Researcher: The target is a CopG family transcriptional regulator from Methanosarcina: MGEAIEYVKIPRKTFEPISDMVKVGLYKDEQEALKRLVHDQAEQKIDYYGKKVAEMEKKYDTDFSAFEKRIQSRVGEEDFEEWDDFIIWESYVTASRYWEKFL

The starting minibinder is: MSELEKILEEAARELPPEQARLLKQVPLDKLADVYIQLYPEARKKVEKEPGGDFGEKAAKAVREAARAYLIELAEELEERRRAAQ

A model of the two together, with the target as the first chain:
């Protein structure tokens, strides 16, 4: 048995701004408008988290993979700042990766 | 797999199925933002303890704080879903 196409109902007033964008030529049609809007949100989020990642890359002059190896191979006393930054940096990478699924 | 993702999987295994399902639907970037906010408070609790195993203690404290938050969030999500029915 094949997959059925599912539809959703959206109130006309809720959807009207999307239709208006199509009417003024911002998008070819409503399908393109919806795809582009989701894609643009994902790009904005990736840019946001990417700037946070870039700040860490500049601070430590390395990428996350190399920094992670450095932290994981550490012997001796911990560095509070580096450990804090490792947690934060990993979290930004995770958040950015989440939004890549919507591109 | 990030530490946050490991904690999420562990919390989900301990929750009732509906709560686990709802918790896994939360955007991971929102959970990451919360995790970043929880870490400093958990770290402050252990940084004044004597010993050379700060990283292990900090990781344990953060994990417990994050797990507690995720369990409460899952309960709240289930309550919201029931109220919307």
């Amino acid at each position: 048995m094949g997959e059925a196409i599912e539809y959703v109902k959206i109130p006309r007033k809720t959807f009207e701004p999307i239709s208006d964008m199509v009417k003024v030529g911002l998008y070819k049609d409503e399908q393109e408008a919806l795809k582009r809007l989701v894609h643009d949100q994902a790009e904005q989020k990736i840019d946001y988290y990417g700037k946070k990642v870039a700040e860490m890359e500049k601070k430590y002059d390395t990428d996350f993979s190399a920094f992670e190896k450095r932290i994981q191979s550490r012997v001796g006393e911990e560095d509070f700042e580096e450990w804090d930054d490792f947690i934060i940096w990993e979290s930004y990478v995770t958040a950015s990766r989440y939004w890549e699924k919507f591109l | 797999m990030s530490e946050l993702e490991k904690i999420l999987e562990e919390a989900a295994r301990e929750l009732p199925p509906e709560q686990a399902r709802l918790l896994k639907q939360v955007p991971l970037d929102k959970l990451a933002d919360v995790y970043i906010q929880l870490y400093p408070e958990a770290r402050k609790k252990v940084e004044k303890e004597p010993g050379g195993d700060f990283g292990e203690k900090a990781a344990k404290a953060v994990r417990e704080a994050a797990r507690a938050y995720l369990i409460e969030l899952a309960e709240e999500l289930e309550e919201r879903r029931r109220a919307a029915q």

Modeller: Every structure and binding effect here comes from computation, not experiment.

Researcher: Binder D33 hydrogen-bonds to target Y49. Does D33E cost us any predicted binding?

Modeller: No, it gains binding and becomes the parent sequence. E33 keeps that bond, and its longer side chain may reach the hydroxyl more comfortably.

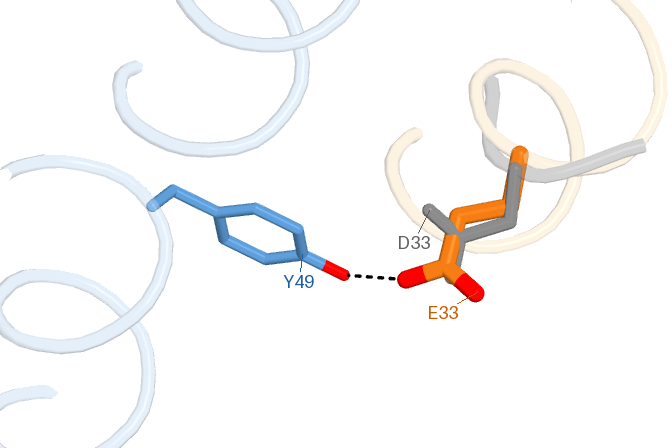
D33E beside target Y49, with the old side chain gray, the new one orange and the target blue. Only one of the repeated predictions is pictured each time, with dashes for its possible hydrogen bonds; some don't hold up in repeat predictions, and the text doesn't count them.

Researcher: Binder Y35 touches target I87, and binder R43 forms a salt bridge with target D84. Is the Y35N, R43E mutant predicted to bind less or more avidly than the parent sequence?

Modeller: Far less avidly, with no reliable placement on the target. Glutamate may repel D84 and asparagine offers less hydrophobic surface, but their effects can't be separated.

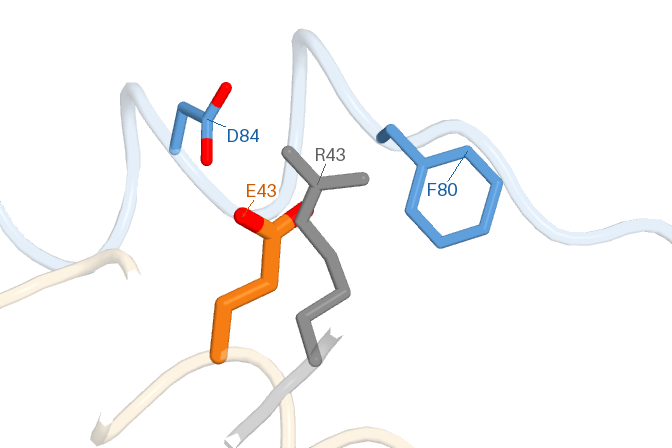
R43E with target F80 and D84.

Researcher: Binder P27 rests against target Y98, and binder F54 against target F80. Up, down, or flat: predicted binding after P27Y with F54W?

Modeller: Far down, and the bound arrangement is uncertain. Losing proline's rigidity or accommodating larger rings could be responsible.

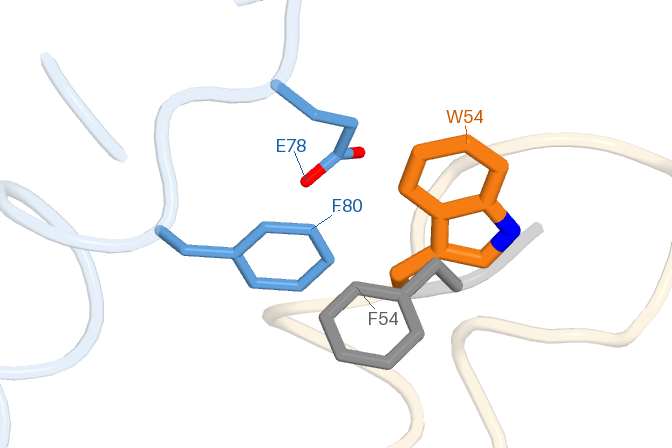
F54W with target E78 and F80.

Researcher: Binder E56, in helix 4, makes no consistent target contact. Does E56K reduce predicted binding?

Modeller: No, it increases it, so E56K joins the parent sequence. K56 has no consistent partner either, so contacts don't explain this. Positive charge may suit the acidic target surface.

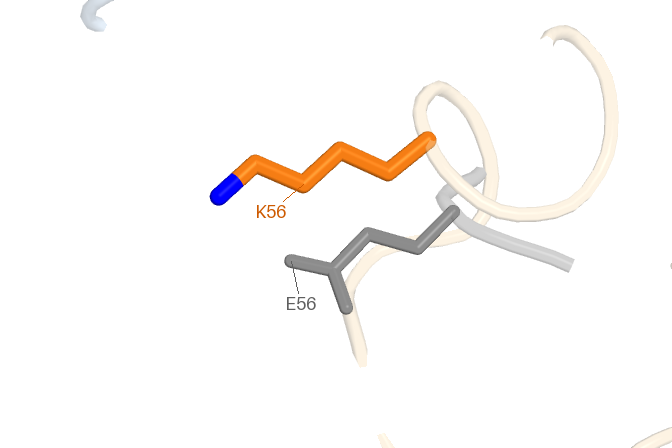
E56K, with no target residue near enough to draw.

Researcher: Binder E3, in helix 1, grazes target E90. Does E3V cost us anything?

Modeller: No cost; predicted binding holds about level, and the mutation isn't kept. V3 meets E90 and binder L4 meets target T94, but binder S2 loses its hydrogen bond to T94. These changes may cancel.

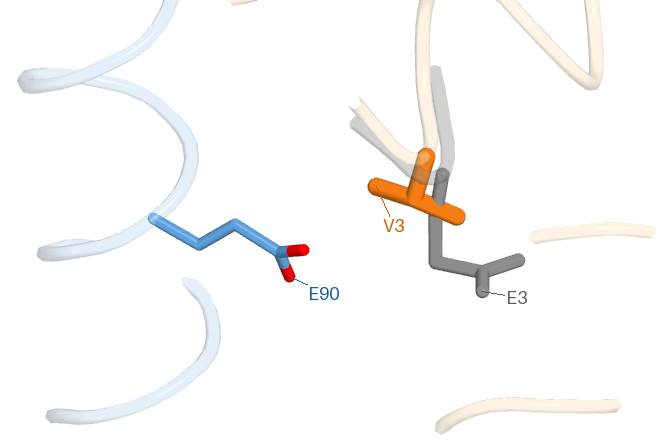
E3V with target E90.

Researcher: Binder I36 nestles against target I88, S91 and Y92, while binder R43 pairs with target D84. Does the I36T, R43Y mutant bind less or more avidly?

Modeller: Far less avidly, by prediction. T36 retains only I88, and Y43 touches target F80 instead of D84. Binder Y39 loses its hydrogen bond to D84, and binder S2 its packing against target T94. Lost packing and lost charge pairing could both contribute.

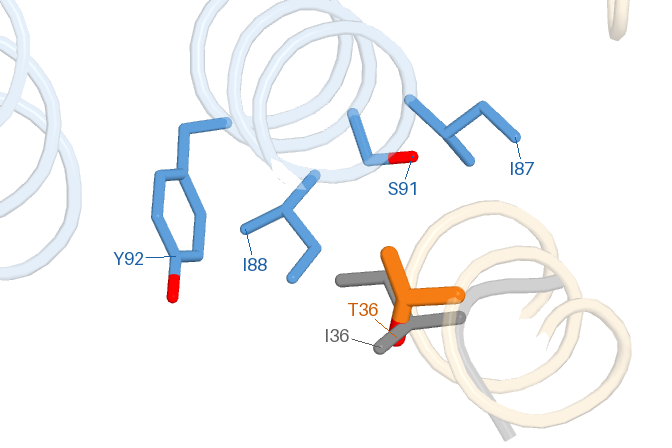
I36T with target I87, I88, S91 and Y92.

Researcher: In the binder's loops, P27 touches target Y98, while E47 has no regular partner. Up, down, or flat after P27D with E47R?

Modeller: Predicted binding is far down, without a dependable docking arrangement. Aspartate may suit Y98's ring poorly, though E47R could also matter.

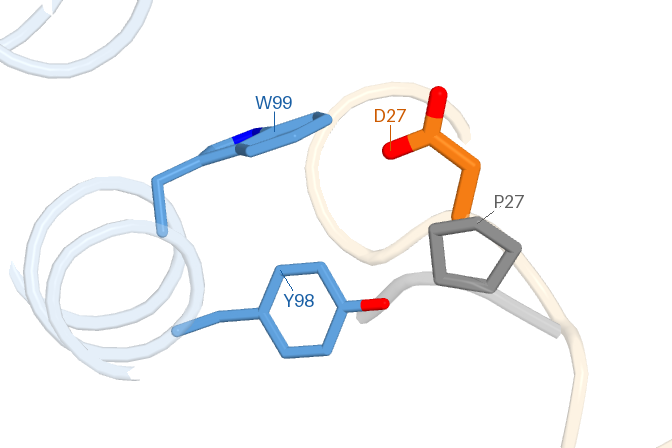
P27D with target Y98 and W99.

Researcher: Binder E33 bonds to target Y49, and binder I36 contacts target I88, S91 and Y92. Does E33D with I36K reduce predicted binding?

Modeller: Yes, it reduces it. Binder D33 and D29 both lose their bonds to Y49, and K36 loses Y92. Target T94 exchanges binder S2 for A32, and binder K56 reaches target W83. Undoing D33E probably contributes, and lysine may suit this largely hydrophobic patch poorly.

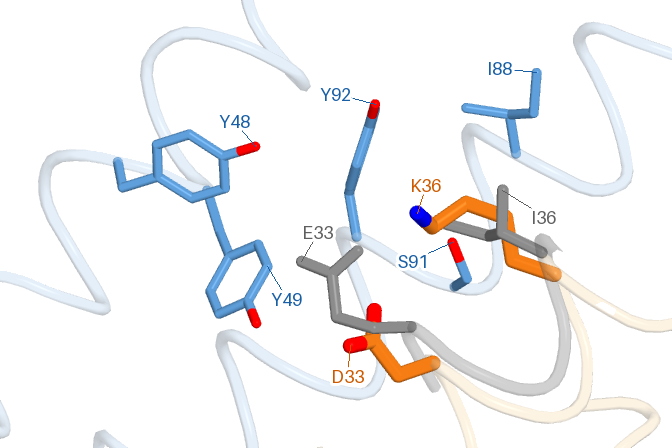
I36K and E33D with target Y48, Y49, I88, S91 and Y92.

Researcher: Does R43M alone cost us anything, given binder R43's salt bridge to target D84?

Modeller: Yes, much predicted binding is lost. M43 lies against target F80 and binder F54 gains packing with target E78, but the bridge and binder Y39's bond to D84 disappear. A long neutral side chain apparently can't replace the charge.

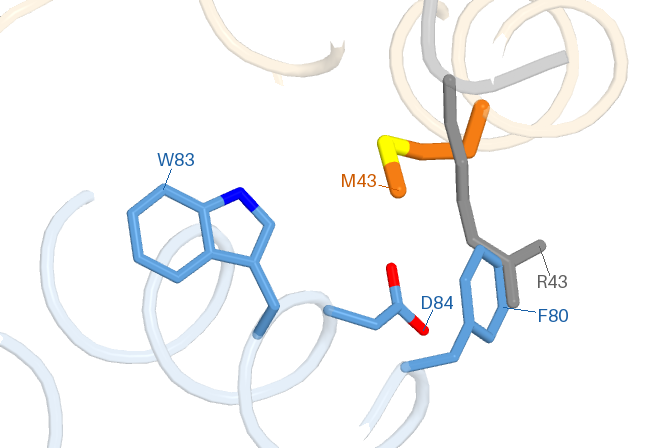
R43M with target F80, W83 and D84.

Researcher: Binder P27 touches target Y98. Binder F54 touches target F80 and W83, with a backbone hydrogen bond to target E78. Does the P27V, F54I mutant bind less or more avidly?

Modeller: Far less avidly in the prediction, which gives no trustworthy complex. Both replacements are hydrophobic, so shape or backbone preference may matter at either position.

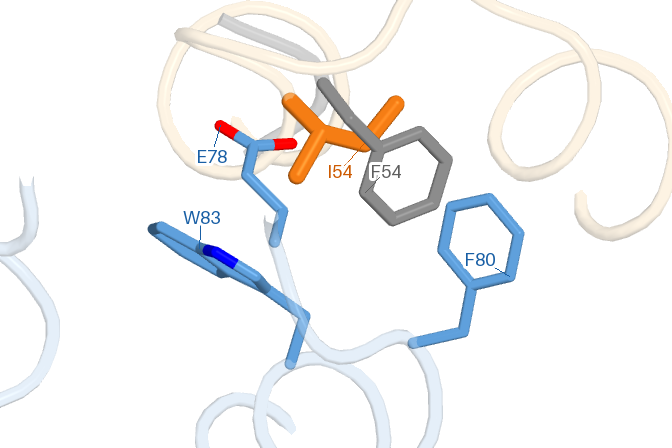
F54I laid onto the parent sequence's pose, with target E78, F80 and W83.

Researcher: Binder Y35, in helix 3, leans on target I87. Up, down, or flat: predicted binding after Y35P?

Modeller: Far down. P35 only brushes target I87 and S91, and binder E33 loses its bond to target Y49. Binder A32 gains contact with target T94 and a backbone bond to S91, while binder K56 meets target W83. Proline lacks an amide hydrogen and probably distorts the helix.

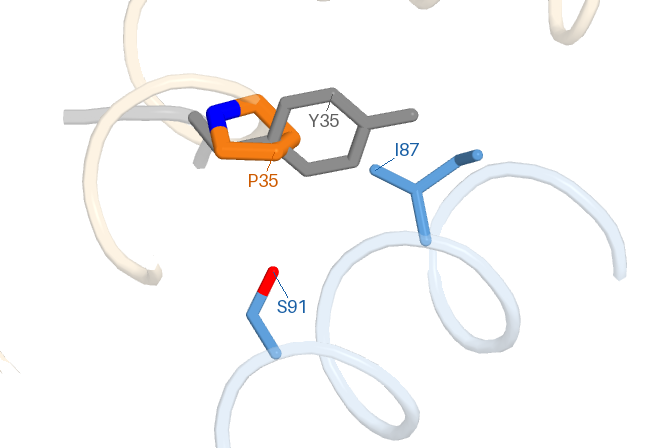
Y35P with target I87 and S91.

Researcher: Binder D29 hydrogen-bonds to target Y49 and W99 and touches target A95 and Y98. Binder R43 pairs with target D84. Does D29F with R43G reduce predicted binding?

Modeller: Yes, greatly, leaving the binder's placement unresolved. Polar anchors vanish from both ends of helix 3, and either loss might suffice.

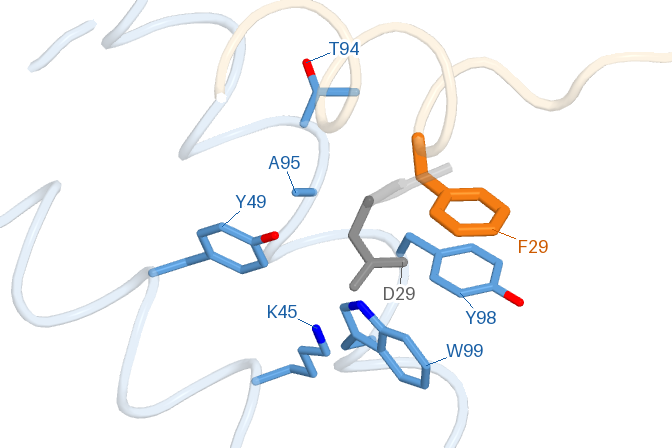
D29F with target K45, Y49, T94, A95, Y98 and W99.

Researcher: Binder L28, early in helix 3, contacts target T94 and Y98. Does L28I cost us anything?

Modeller: Yes, predicted binding falls. I28 touches the same residues, so contacts don't explain it. Branching nearer the backbone may suit the helix less well.

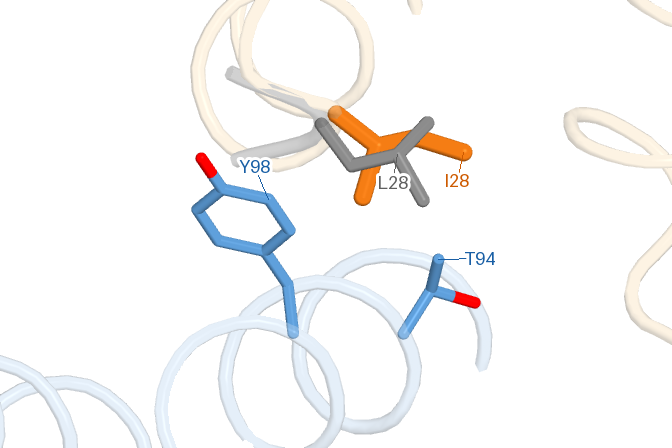
L28I with target T94 and Y98.

Researcher: Returning to binder D29, bonded to target Y49 and W99, is D29W expected to bind less or more avidly?

Modeller: Far less avidly. W29 touches target A95, Y98 and W99 but makes neither bond. The binder shifts, its S2 leaving target T94 and its L28 leaving target Y98. The indole seems too bulky here.

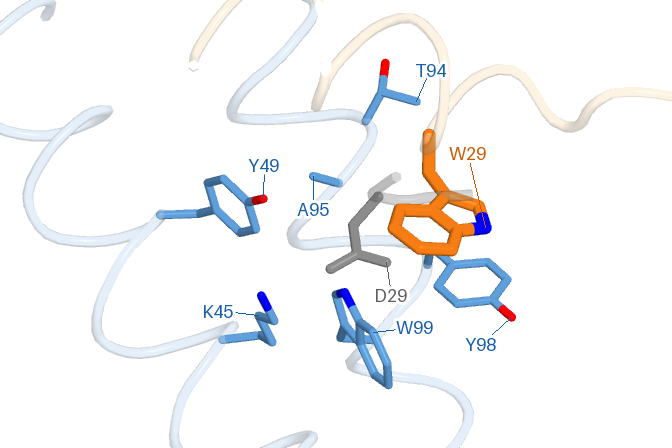
D29W with target K45, Y49, T94, A95, Y98 and W99.

Researcher: D29L replaces that same hydrogen-bonding aspartate with something nearer its size. Up, down, or flat?

Modeller: Predicted binding is far down, with no well-defined complex. Leucine's side chain can't accept hydrogen bonds, which suggests that polarity matters here beyond size.

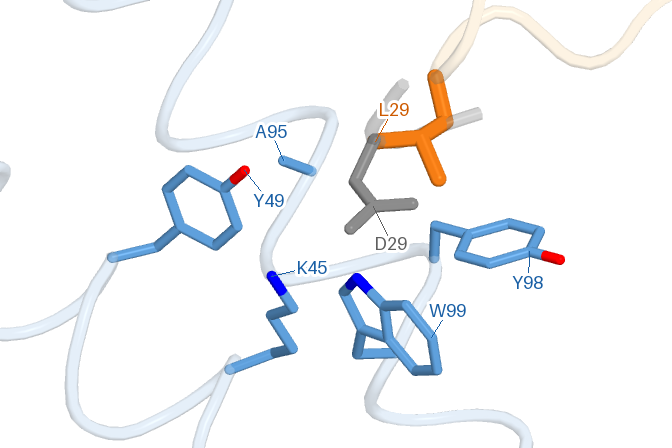
D29L with target K45, Y49, A95, Y98 and W99.

Researcher: Binder A32, in helix 3, sits against target S91. Does A32W reduce predicted binding?

Modeller: Yes, sharply, and no convincing arrangement emerges. The helices probably approach too closely to admit tryptophan.

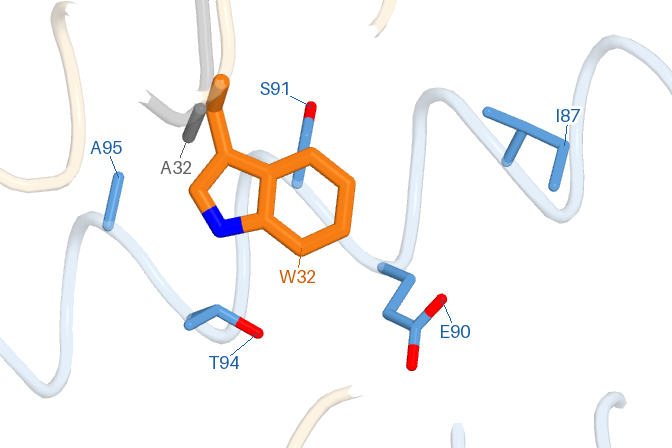
A32W with target I87, E90, S91, T94 and A95.

Researcher: Binder I36 spans target I88, S91 and Y92. Does I36V cost us anything?

Modeller: Yes, predicted binding drops. V36 reaches only I88, and binder E33 loses its bond to target Y49. Isoleucine's extra carbon apparently helps fill this patch.

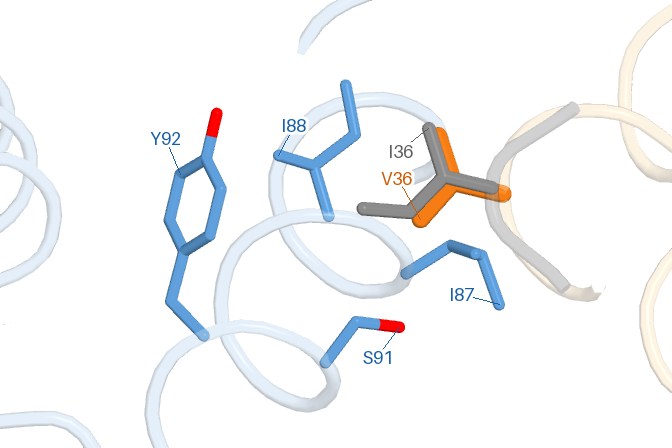
I36V with target I87, I88, S91 and Y92.

Researcher: In helix 4, binder F54 contacts target E78, F80 and W83, while binder A59 has no lasting partner. Does the F54R, A59R mutant bind less or more avidly?

Modeller: More avidly, by prediction, and both mutations enter the parent sequence. R54 keeps F80 and the backbone bond to E78, loses W83, and adds a salt bridge to E78. R59 lies along target W83, F86 and I87 and bridges to target E90. Binder L4, E47 and K56 gain contact with target T94, F80 and W83 respectively, while binder S2 loses its bond to T94. Arginine's long stem and charged tip plausibly suit hydrophobic surface edged with acids, though neither mutation can be credited alone.

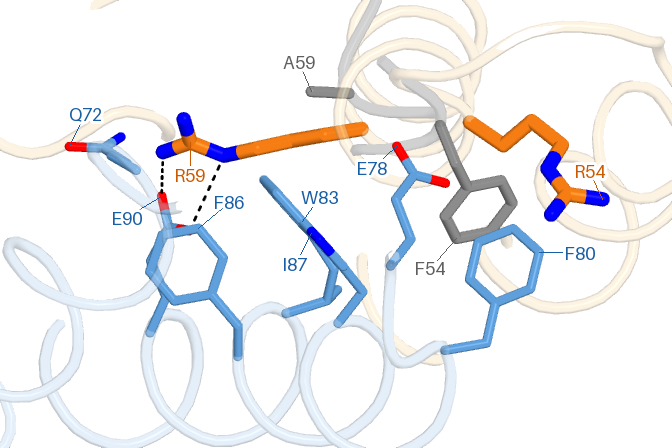
F54R and A59R with target Q72, E78, F80, W83, F86, I87 and E90.

Researcher: Binder R59 has those contacts, and binder P27 touches target Y98. Up, down, or flat: predicted binding after P27W with R59Y?

Modeller: Far down, with the binder's position uncertain. Tyrosine can't form the salt bridge to target E90, but every mutant replacing P27 fares badly, so either mutation could be responsible.

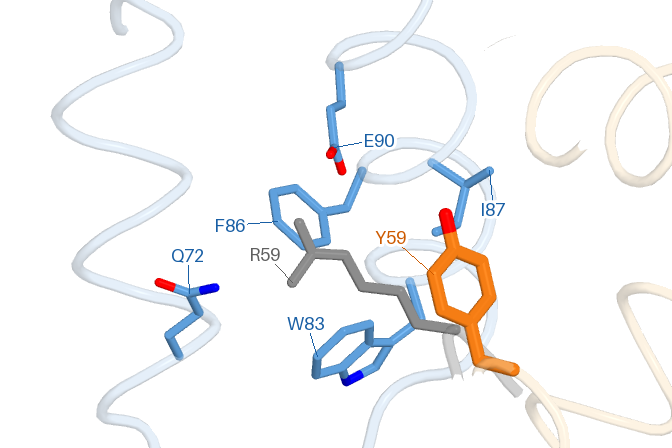
R59Y laid onto the parent sequence's pose, with target Q72, W83, F86, I87 and E90.

Researcher: Which sequence ranks best overall?

Modeller: The one carrying D33E, F54R, E56K and A59R, predicted to bind far better than the start: MSELEKILEEAARELPPEQARLLKQVPLDKLAEVYIQLYPEARKKVEKEPGGDRGKKARKAVREAARAYLIELAEELEERRRAAQ

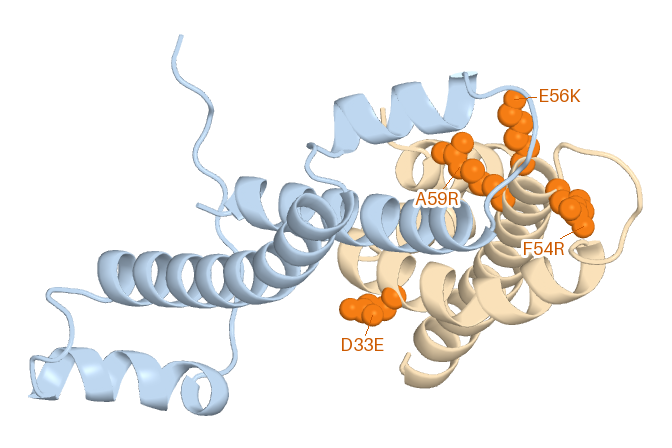
The final complex, with the target pale blue, the binder pale orange and side chains differing from the start as orange spheres.

Researcher: What does this target want from a binder?

Modeller: The predictions favor a binder helix 3 with polar anchors at both ends. At one, D29 hydrogen-bonds to target Y49 and W99, with binder E33 also reaching Y49. At the other, Y39 and positively charged R43 hold target D84. Along the helix, they favor leucine at 28, a small residue at 32, tyrosine at 35 and isoleucine at 36, fitted against the target from I87 to Y98. They also favor positive charge on binder helix 4, with lysine at 56 and arginines at 54 and 59 facing target E78 and E90.

On the binder, they disfavor hydrophobic replacements at 29, bulk at 32, proline at 35, isoleucine at 28, shorter side chains at 36 and losing the positive charge at 43. Keeping P27 also looks prudent, although it only ever changes alongside another residue.